# A helical minibinder against a Rap1a immunity protein domain

The starting design is a 64-residue minibinder that lays two helices against a Rap1a immunity protein domain-containing protein from Gammaproteobacteria.

Target: MTRITSTLLFALLSTSAYAITEAQFESVRALGKLNGTALNCKYIDETRRMKRSLVSTVPKLRVIGEAFDQSTNDAFLEIISNRQPCPSESTLSQQVDHAIQALSTKFAETPTTLLPKP

Starting design: MSKIKELIRFHLEMIVFYGDYEEYNFDTLLEMLVKRFRSHGKNNGGLSDEIIEEMKEVVRAFLE

Folding the sequences together gives this model.
């Protein structure tokens, strides 16, 4: 009788499922809200700073990207719908500093775990 | 330059960053951009001809 080749399949079971916490999602969404505001108010340097921070801080996962995109889109359109005034760029910049620091803190509390790449 | 153009550019950059397209060309990127606006909007039927023309302009400049 035959050798079992089941050991070749164990690599699939070694894949760690990375559980993004609600606090981590909240930090991504908070950054996205500021990003949508900055885009609407044309504070382009702030939008680039936030994108650079996101890319350098969070794992490149579609669910994180979608949370950021959704929050960005919602905040941008909410300003139009409610005719909200733009904050000053310095006020927004301080809020961005806090959101970037919160993002770094929340993702440092959970070790970065990447899904296997092809 | 309209405010919506900045949002369009943002979504296009995210599409390209994540490789969320079948082919890197005008028609495919425009299609993905339209799909993204419909999926993220609260009113999925709300894309005006004016917004679509701005999308085309942004995609054209991006592929330059």
């Amino acid at each position: 009788m035959t050798r079992i080749t089941s050991t070749l399949l164990f690599a699939l079971l070694s894949t760690s499922a990375y559980a993004i916490t609600e606090a981590q999602f909240e930090s991504v969404r908070a950054l996205g809200k500021l990003n949508g505001t900055a885009l609407n108010c044309k504070y382009i340097d702030e939008t680039r700073r936030m994108k650079r921070s996101l890319v350098s801080t969070v794992p490149k996962l579609r669910v994180i990207g979608e949370a950021f995109d959704q929050s960005t889109n919602d905040a941008f359109l909410e300003i139009i719908s409610n005719r909200q005034p733009c904050p000053s760029e310095s006020t927004l910049s301080q809020q961005v500093d806090h959101a970037i620091q919160a993002l770094s803190t929340k993702f440092a509390e959970t070790p970065t775990t990447l899904l296997p790449k092809p | 330059m309209s405010k919506i153009k900045e949002l369009i550019r943002f979504h296009l950059e995210m599409i390209v960053f994540y490789g969320d397209y079948e082919e890197y060309n005008f028609d495919t990127l425009l299609e993905m951009l339209v799909k993204r606006f419909r999926s993220h909007g609260k009113n999925n039927g709300g894309l005006s001809d004016e917004i679509i023309e701005e999308m085309k302009e942004v995609v054209r400049a991006f592929l330059e």

Helix 1 makes most of the contacts. Its K3 hydrogen-bonds to target N40, while L7, F10, H11 and M14 follow the target helix that carries F68, D69, N73 and F76. Binder E13 pairs with target K51, and F17 and Y18 reach the loop around target K60. From helix 2, R36 forms a salt bridge with target D69.

All structures and binding outcomes here come from computer prediction, not measurement. Each mutant is built on and compared with the reference, the best design up to that point.

## The middle of helix 1

The first mutant, H11->N with M14->I, is predicted to bind far more tightly. N11 retains the histidine's hydrogen bond to target N73 and now lies against target D69. Where methionine touched only D69, I14 also covers target G65 and F68. A compact, branched side chain may suit the shallow surface over a glycine, though the two changes share the credit. Both enter the reference.

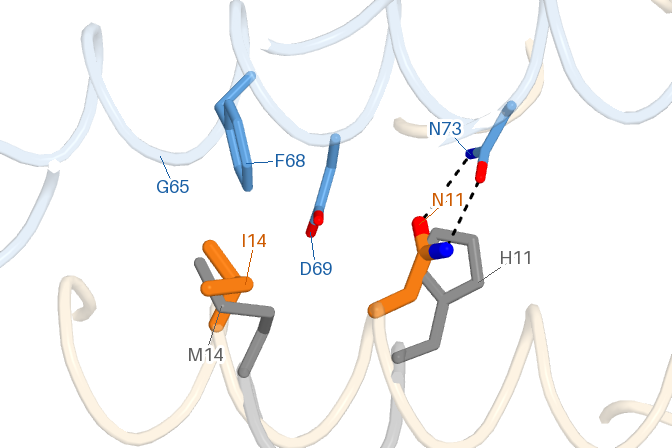
M14->I and H11->N beside target G65, F68, D69 and N73, with old side chains gray, new ones orange and target residues blue. Throughout, dashed lines are the polar contacts of just the one model drawn; a bond that most other predictions lack is treated as absent in the text.

Combining E13->R with I14->K is expected to reduce affinity. Arginine gives up the salt bridge to target K51 and finds no lasting partner. K14 pairs with target D69 but leaves G65 and F68, and the binder shifts. The new ion pair apparently cannot repay these losses, and the reference stands.

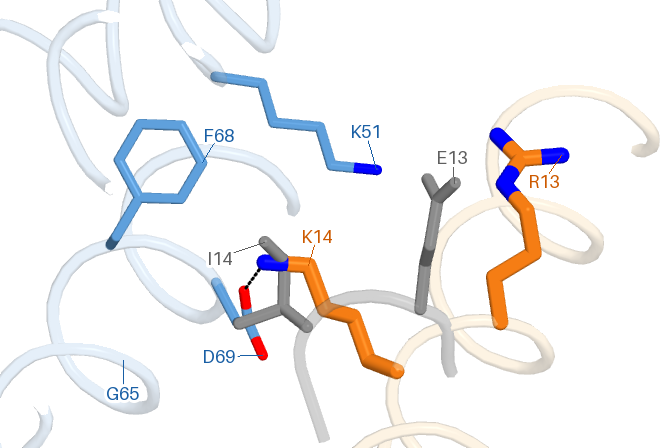
I14->K and E13->R with target K51, G65, F68 and D69.

## The target's K60 loop and the flanking contacts

With Y18->F and K35->R, predicted binding is stronger. Y18 had been hydrogen-bonding to the backbone of target L54. F18 loses that bond, keeps contact with target L54, K60, I64 and G65, and adds V58, L61 and a backbone hydrogen bond to R62. Shedding the hydroxyl plausibly lets the ring settle among these largely nonpolar neighbours. Binder position 35 only grazes the target either way, making F18 the likelier cause. Both changes are carried forward.

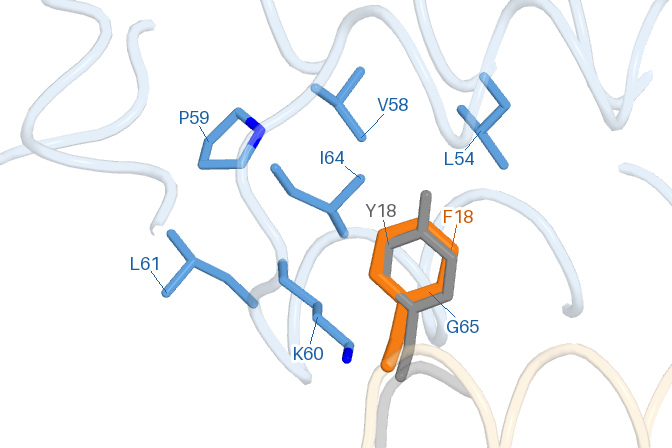
Y18->F among target L54, V58, P59, K60, L61, I64 and G65.

The mutant with F17->M and F37->V is a poorer predicted binder. M17 stays on target V55 and trades K60 for K51. F37 rested against target N73 and L77, whereas the short valine scarcely reaches N73. Binder H40 also leaves target L77, hydrogen-bonding to D74 instead. Uncovering that leucine may contribute, and neither change is kept.

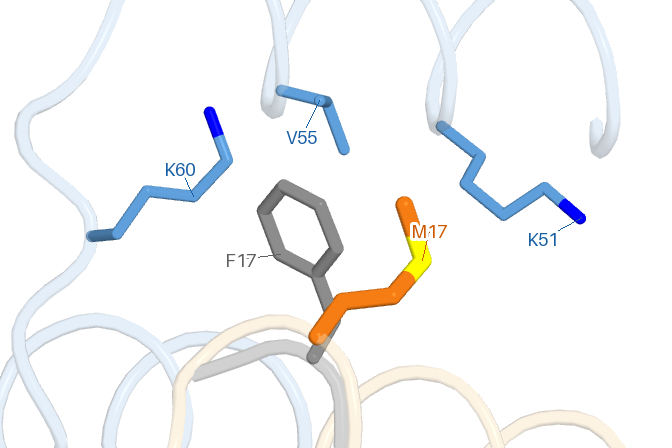
F17->M near target K51, V55 and K60.

K3->L together with F17->I leaves predicted binding about the same. L3 still lies against target K42 and F76 but cannot make the lysine's hydrogen bonds to N40, which therefore seem dispensable. I17 touches target V55 and K60 as the ring did. The reference is unchanged.

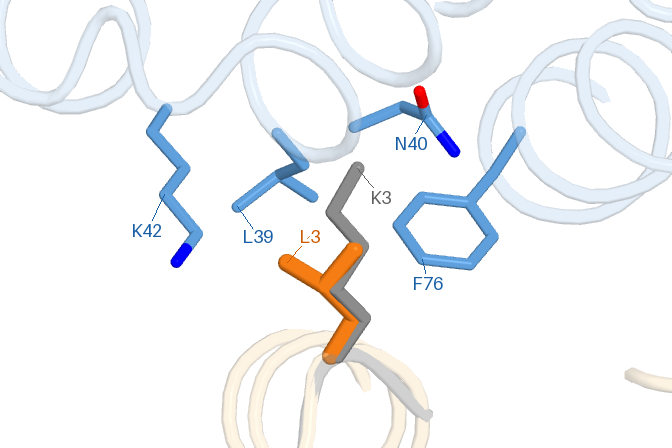
K3->L beside target L39, N40, K42 and F76.

Pairing K3->H with F17->M likewise has little effect on predicted affinity. H3 contacts target N40 and F76 without hydrogen bonds, and M17 again sits on target K51 and V55. Since methionine is tolerated here, F37->V becomes the likelier cause of the earlier decline.

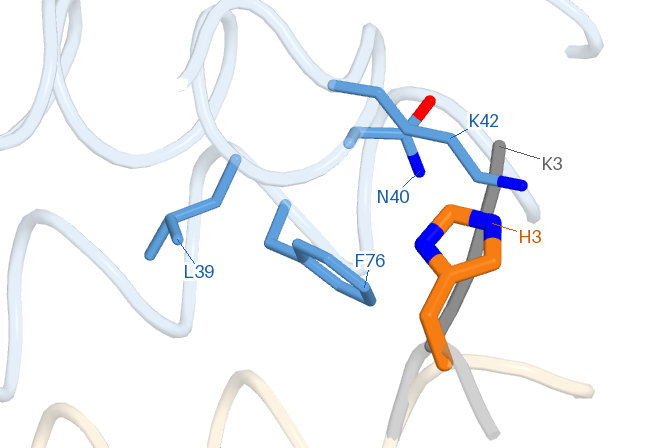
K3->H beside target L39, N40, K42 and F76.

A mutant carrying F17->V and F37->L is predicted to bind about as well as the reference. Even valine reaches target V55 and K60. L37 holds on to target N73, although both it and binder H40 lose L77. Losing L77 is thus not necessarily costly, and leucine may simply retain enough bulk against N73 where valine did not.

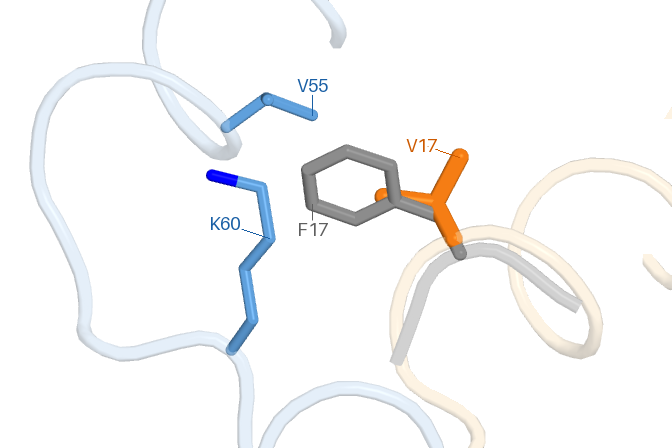
F17->V next to target V55 and K60.

## Both helices around target D69

I14->H with M32->Y is predicted to diminish binding sharply. H14 hydrogen-bonds to target D69 and still touches F68, but loses G65, while binder F10, N11 and F18 each give up a contact. Position 32 has no steady hold on the target as either residue. The likelier problem is a polar ring fitting poorly in isoleucine's place, and the mutant is set aside.

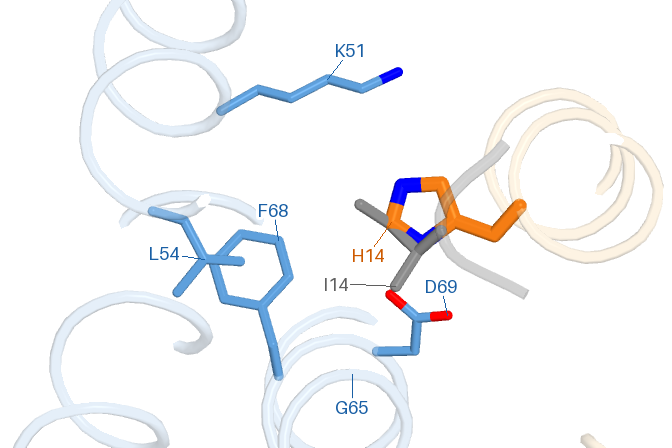
I14->H with target K51, L54, G65, F68 and D69.

Predicted binding is weaker with R35->V and R36->W. Binder position 35 remains at the fringe. Tryptophan keeps the arginine's contacts with target E66 and D69 and spreads onto R62 and G65, but the salt bridge to D69 disappears, and binder F37 and H40 come off target L77. The bulky ring may disturb how helix 2 sits, so broader coverage need not help.

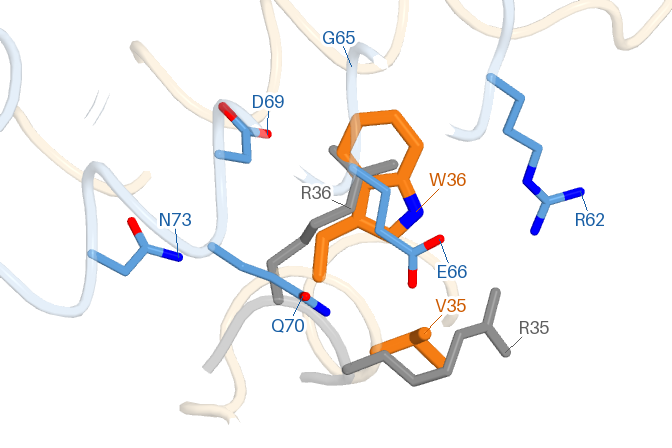
R36->W and R35->V along target R62, G65, E66, D69, Q70 and N73.

The pair N11->H and R35->H is expected to reduce affinity greatly. H11 touches target D69, T72 and N73, but its hydrogen bond goes to D69 rather than N73, and binder L7 loses N73 too. H35 makes no steady contact. Histidine also occupied position 11 in the weaker starting design, suggesting that its ring fits awkwardly, though it is not tested alone.

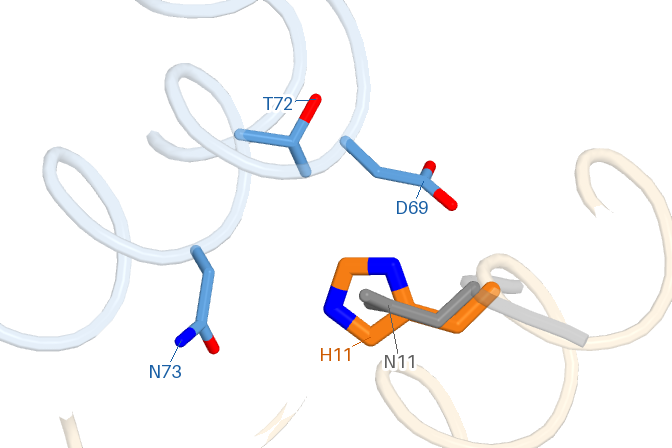
N11->H beside target D69, T72 and N73.

With N11->I and R36->M, predicted affinity hardly moves. I11 lies against target D69 and T72, and M36 against D69 and Q70. Both the hydrogen bond from position 11 to target N73 and the salt bridge from position 36 are gone, while binder S39 gains a hydrogen bond to target Q70. Neither lost bond appears essential, so shape may matter more here. The reference keeps N11 and R36.

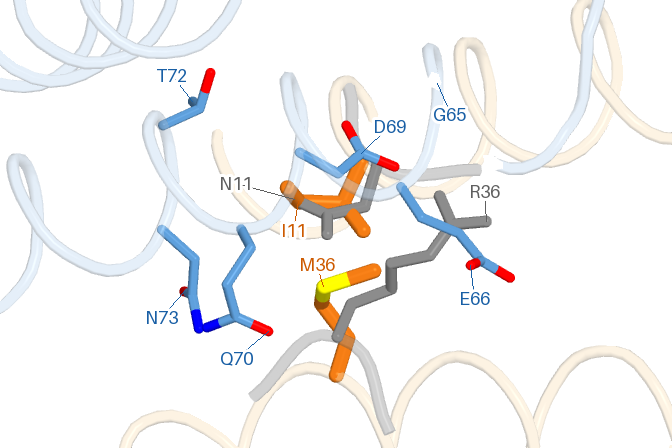
R36->M and N11->I with target G65, E66, D69, Q70, T72 and N73.

## Along helix 1 and the edge of helix 2

The mutant with L7->N and F18->Y is a far poorer predicted binder. It cannot be placed reliably on the target, so its contacts are unknown. In the reference, L7 rests on target N73 and F76, and F18 nestles by the K60 loop. Both become more polar, but earlier designs docked with Y18, so suspicion falls mainly on losing the leucine.

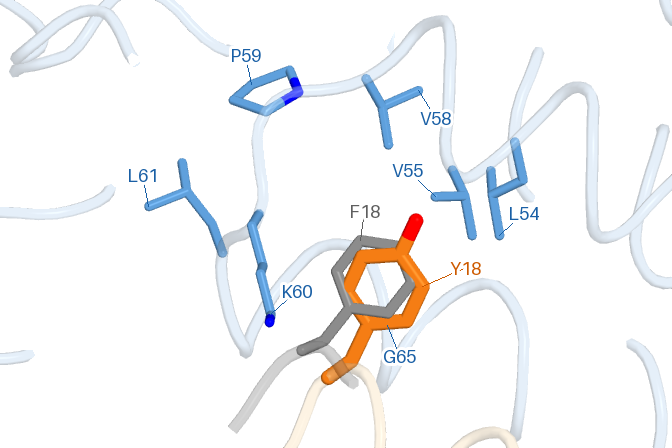
F18->Y with target L54, V55, V58, P59, K60, L61 and G65.

F17->E plus H40->S makes no appreciable difference to predicted binding. E17 touches target K51 and V55 and replaces the ring's packing on K60 with a salt bridge. S40 loses the histidine's contact with target L77. Both sites seem permissive, although a gain at one could mask a loss at the other.

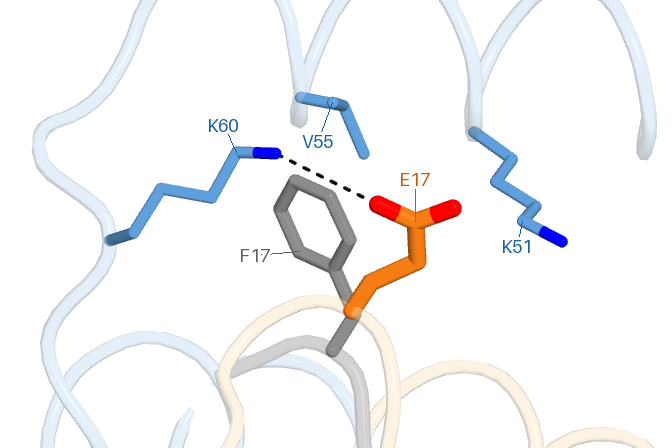
F17->E near target K51, V55 and K60.

F17->Q with R35->Q is also expected to leave affinity much as it is. Q17 keeps target V55 but not K60. Unlike the loosely placed arginine, Q35 hydrogen-bonds to target E66 and, through the backbone, to Q70. Such peripheral bonds may add little because water competes for them. The reference stays.

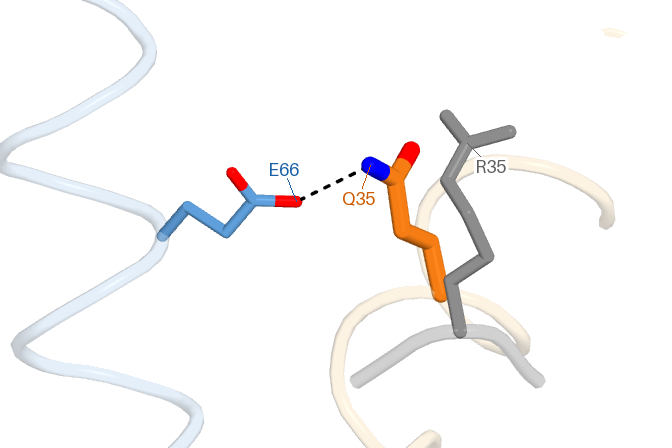
R35->Q beside target E66.

Combining L7->Q and I14->L makes predicted binding much weaker. No dependable bound arrangement emerges. Glutamine puts an amide where leucine met target F76, and L14 branches differently from the isoleucine that covered target G65, F68 and D69. Either change could be responsible.

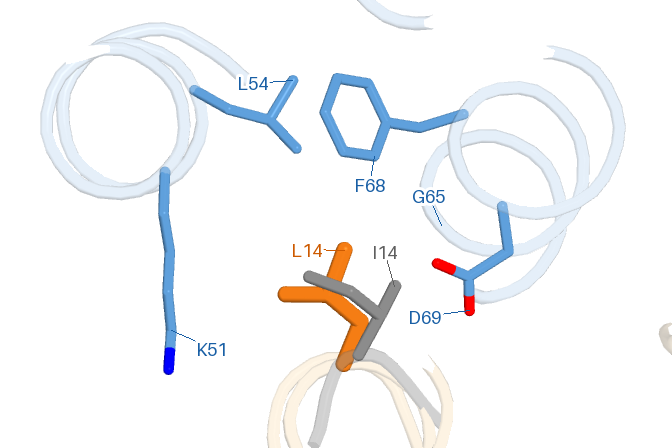
I14->L with target K51, L54, G65, F68 and D69.

With L7->F and I14->E, the design is predicted to bind far more weakly. Again the binder has no trustworthy placement. Glutamate would bring a negative charge close to target D69, and phenylalanine might crowd the leucine's site by target N73 and F76, but these are only inferences from the reference's contacts.

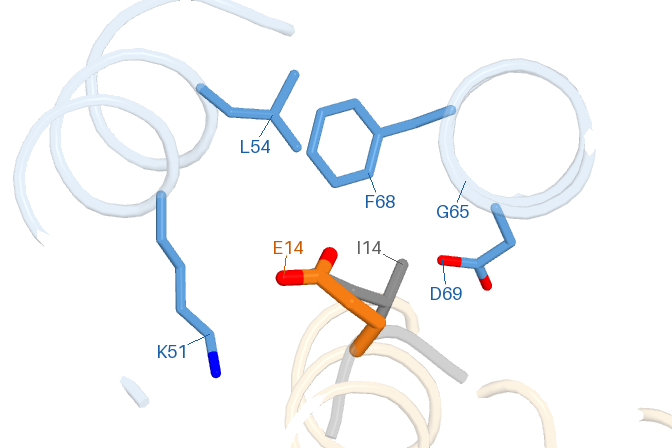
I14->E with target K51, L54, G65, F68 and D69.

F10->M with E13->Q gives an essentially equal predicted binder. F10 spans target N35, L39, K51 and F68, of which methionine keeps only L39. Q13 turns the salt bridge with target K51 into a hydrogen bond, so a neutral partner seems adequate. The contacts do not explain why the lost packing costs so little. Neither change is adopted.

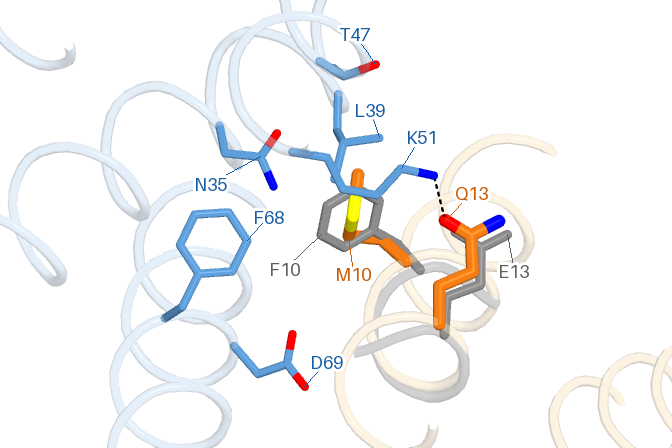
F10->M and E13->Q with target N35, L39, T47, K51, F68 and D69.

## What the target asks of a binder

The best design carries H11->N, M14->I, Y18->F and K35->R. It has a confidently modelled interface and is predicted to bind far more tightly than the start.

Final design: MSKIKELIRFNLEIIVFFGDYEEYNFDTLLEMLVRRFRSHGKNNGGLSDEIIEEMKEVVRAFLE

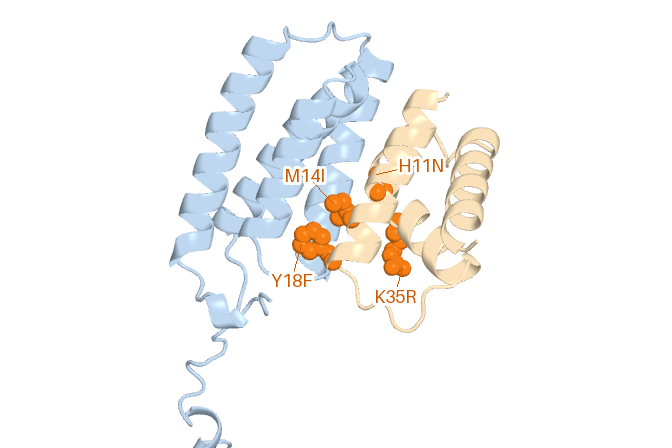
The whole final complex, with the target pale blue, the binder pale orange and side chains that differ from the start as orange spheres.

The predictions favor a nonpolar stripe on binder helix 1: leucine at 7 against target F76, isoleucine at 14 over target G65 and F68, and phenylalanine at 18 among target L54, V58, L61 and I64. Alongside it, they accept asparagine or isoleucine at 11, phenylalanine or methionine at 10, and glutamate or glutamine at 13 facing target K51. On helix 2, they favor a flexible arginine or methionine at 36 by target D69, and phenylalanine or leucine at 37 by target N73. Binder positions 3, 17 and 40 appear more forgiving.

Predicted binding suffers in mutants that replace L7 or I14, or that introduce histidine at 11, arginine at 13, tryptophan at 36 or valine at 37. Because every change comes paired with another, these assignments remain inferences. Overall, the predictions reward a close fit along helix 1 more than extra hydrogen bonds or salt bridges.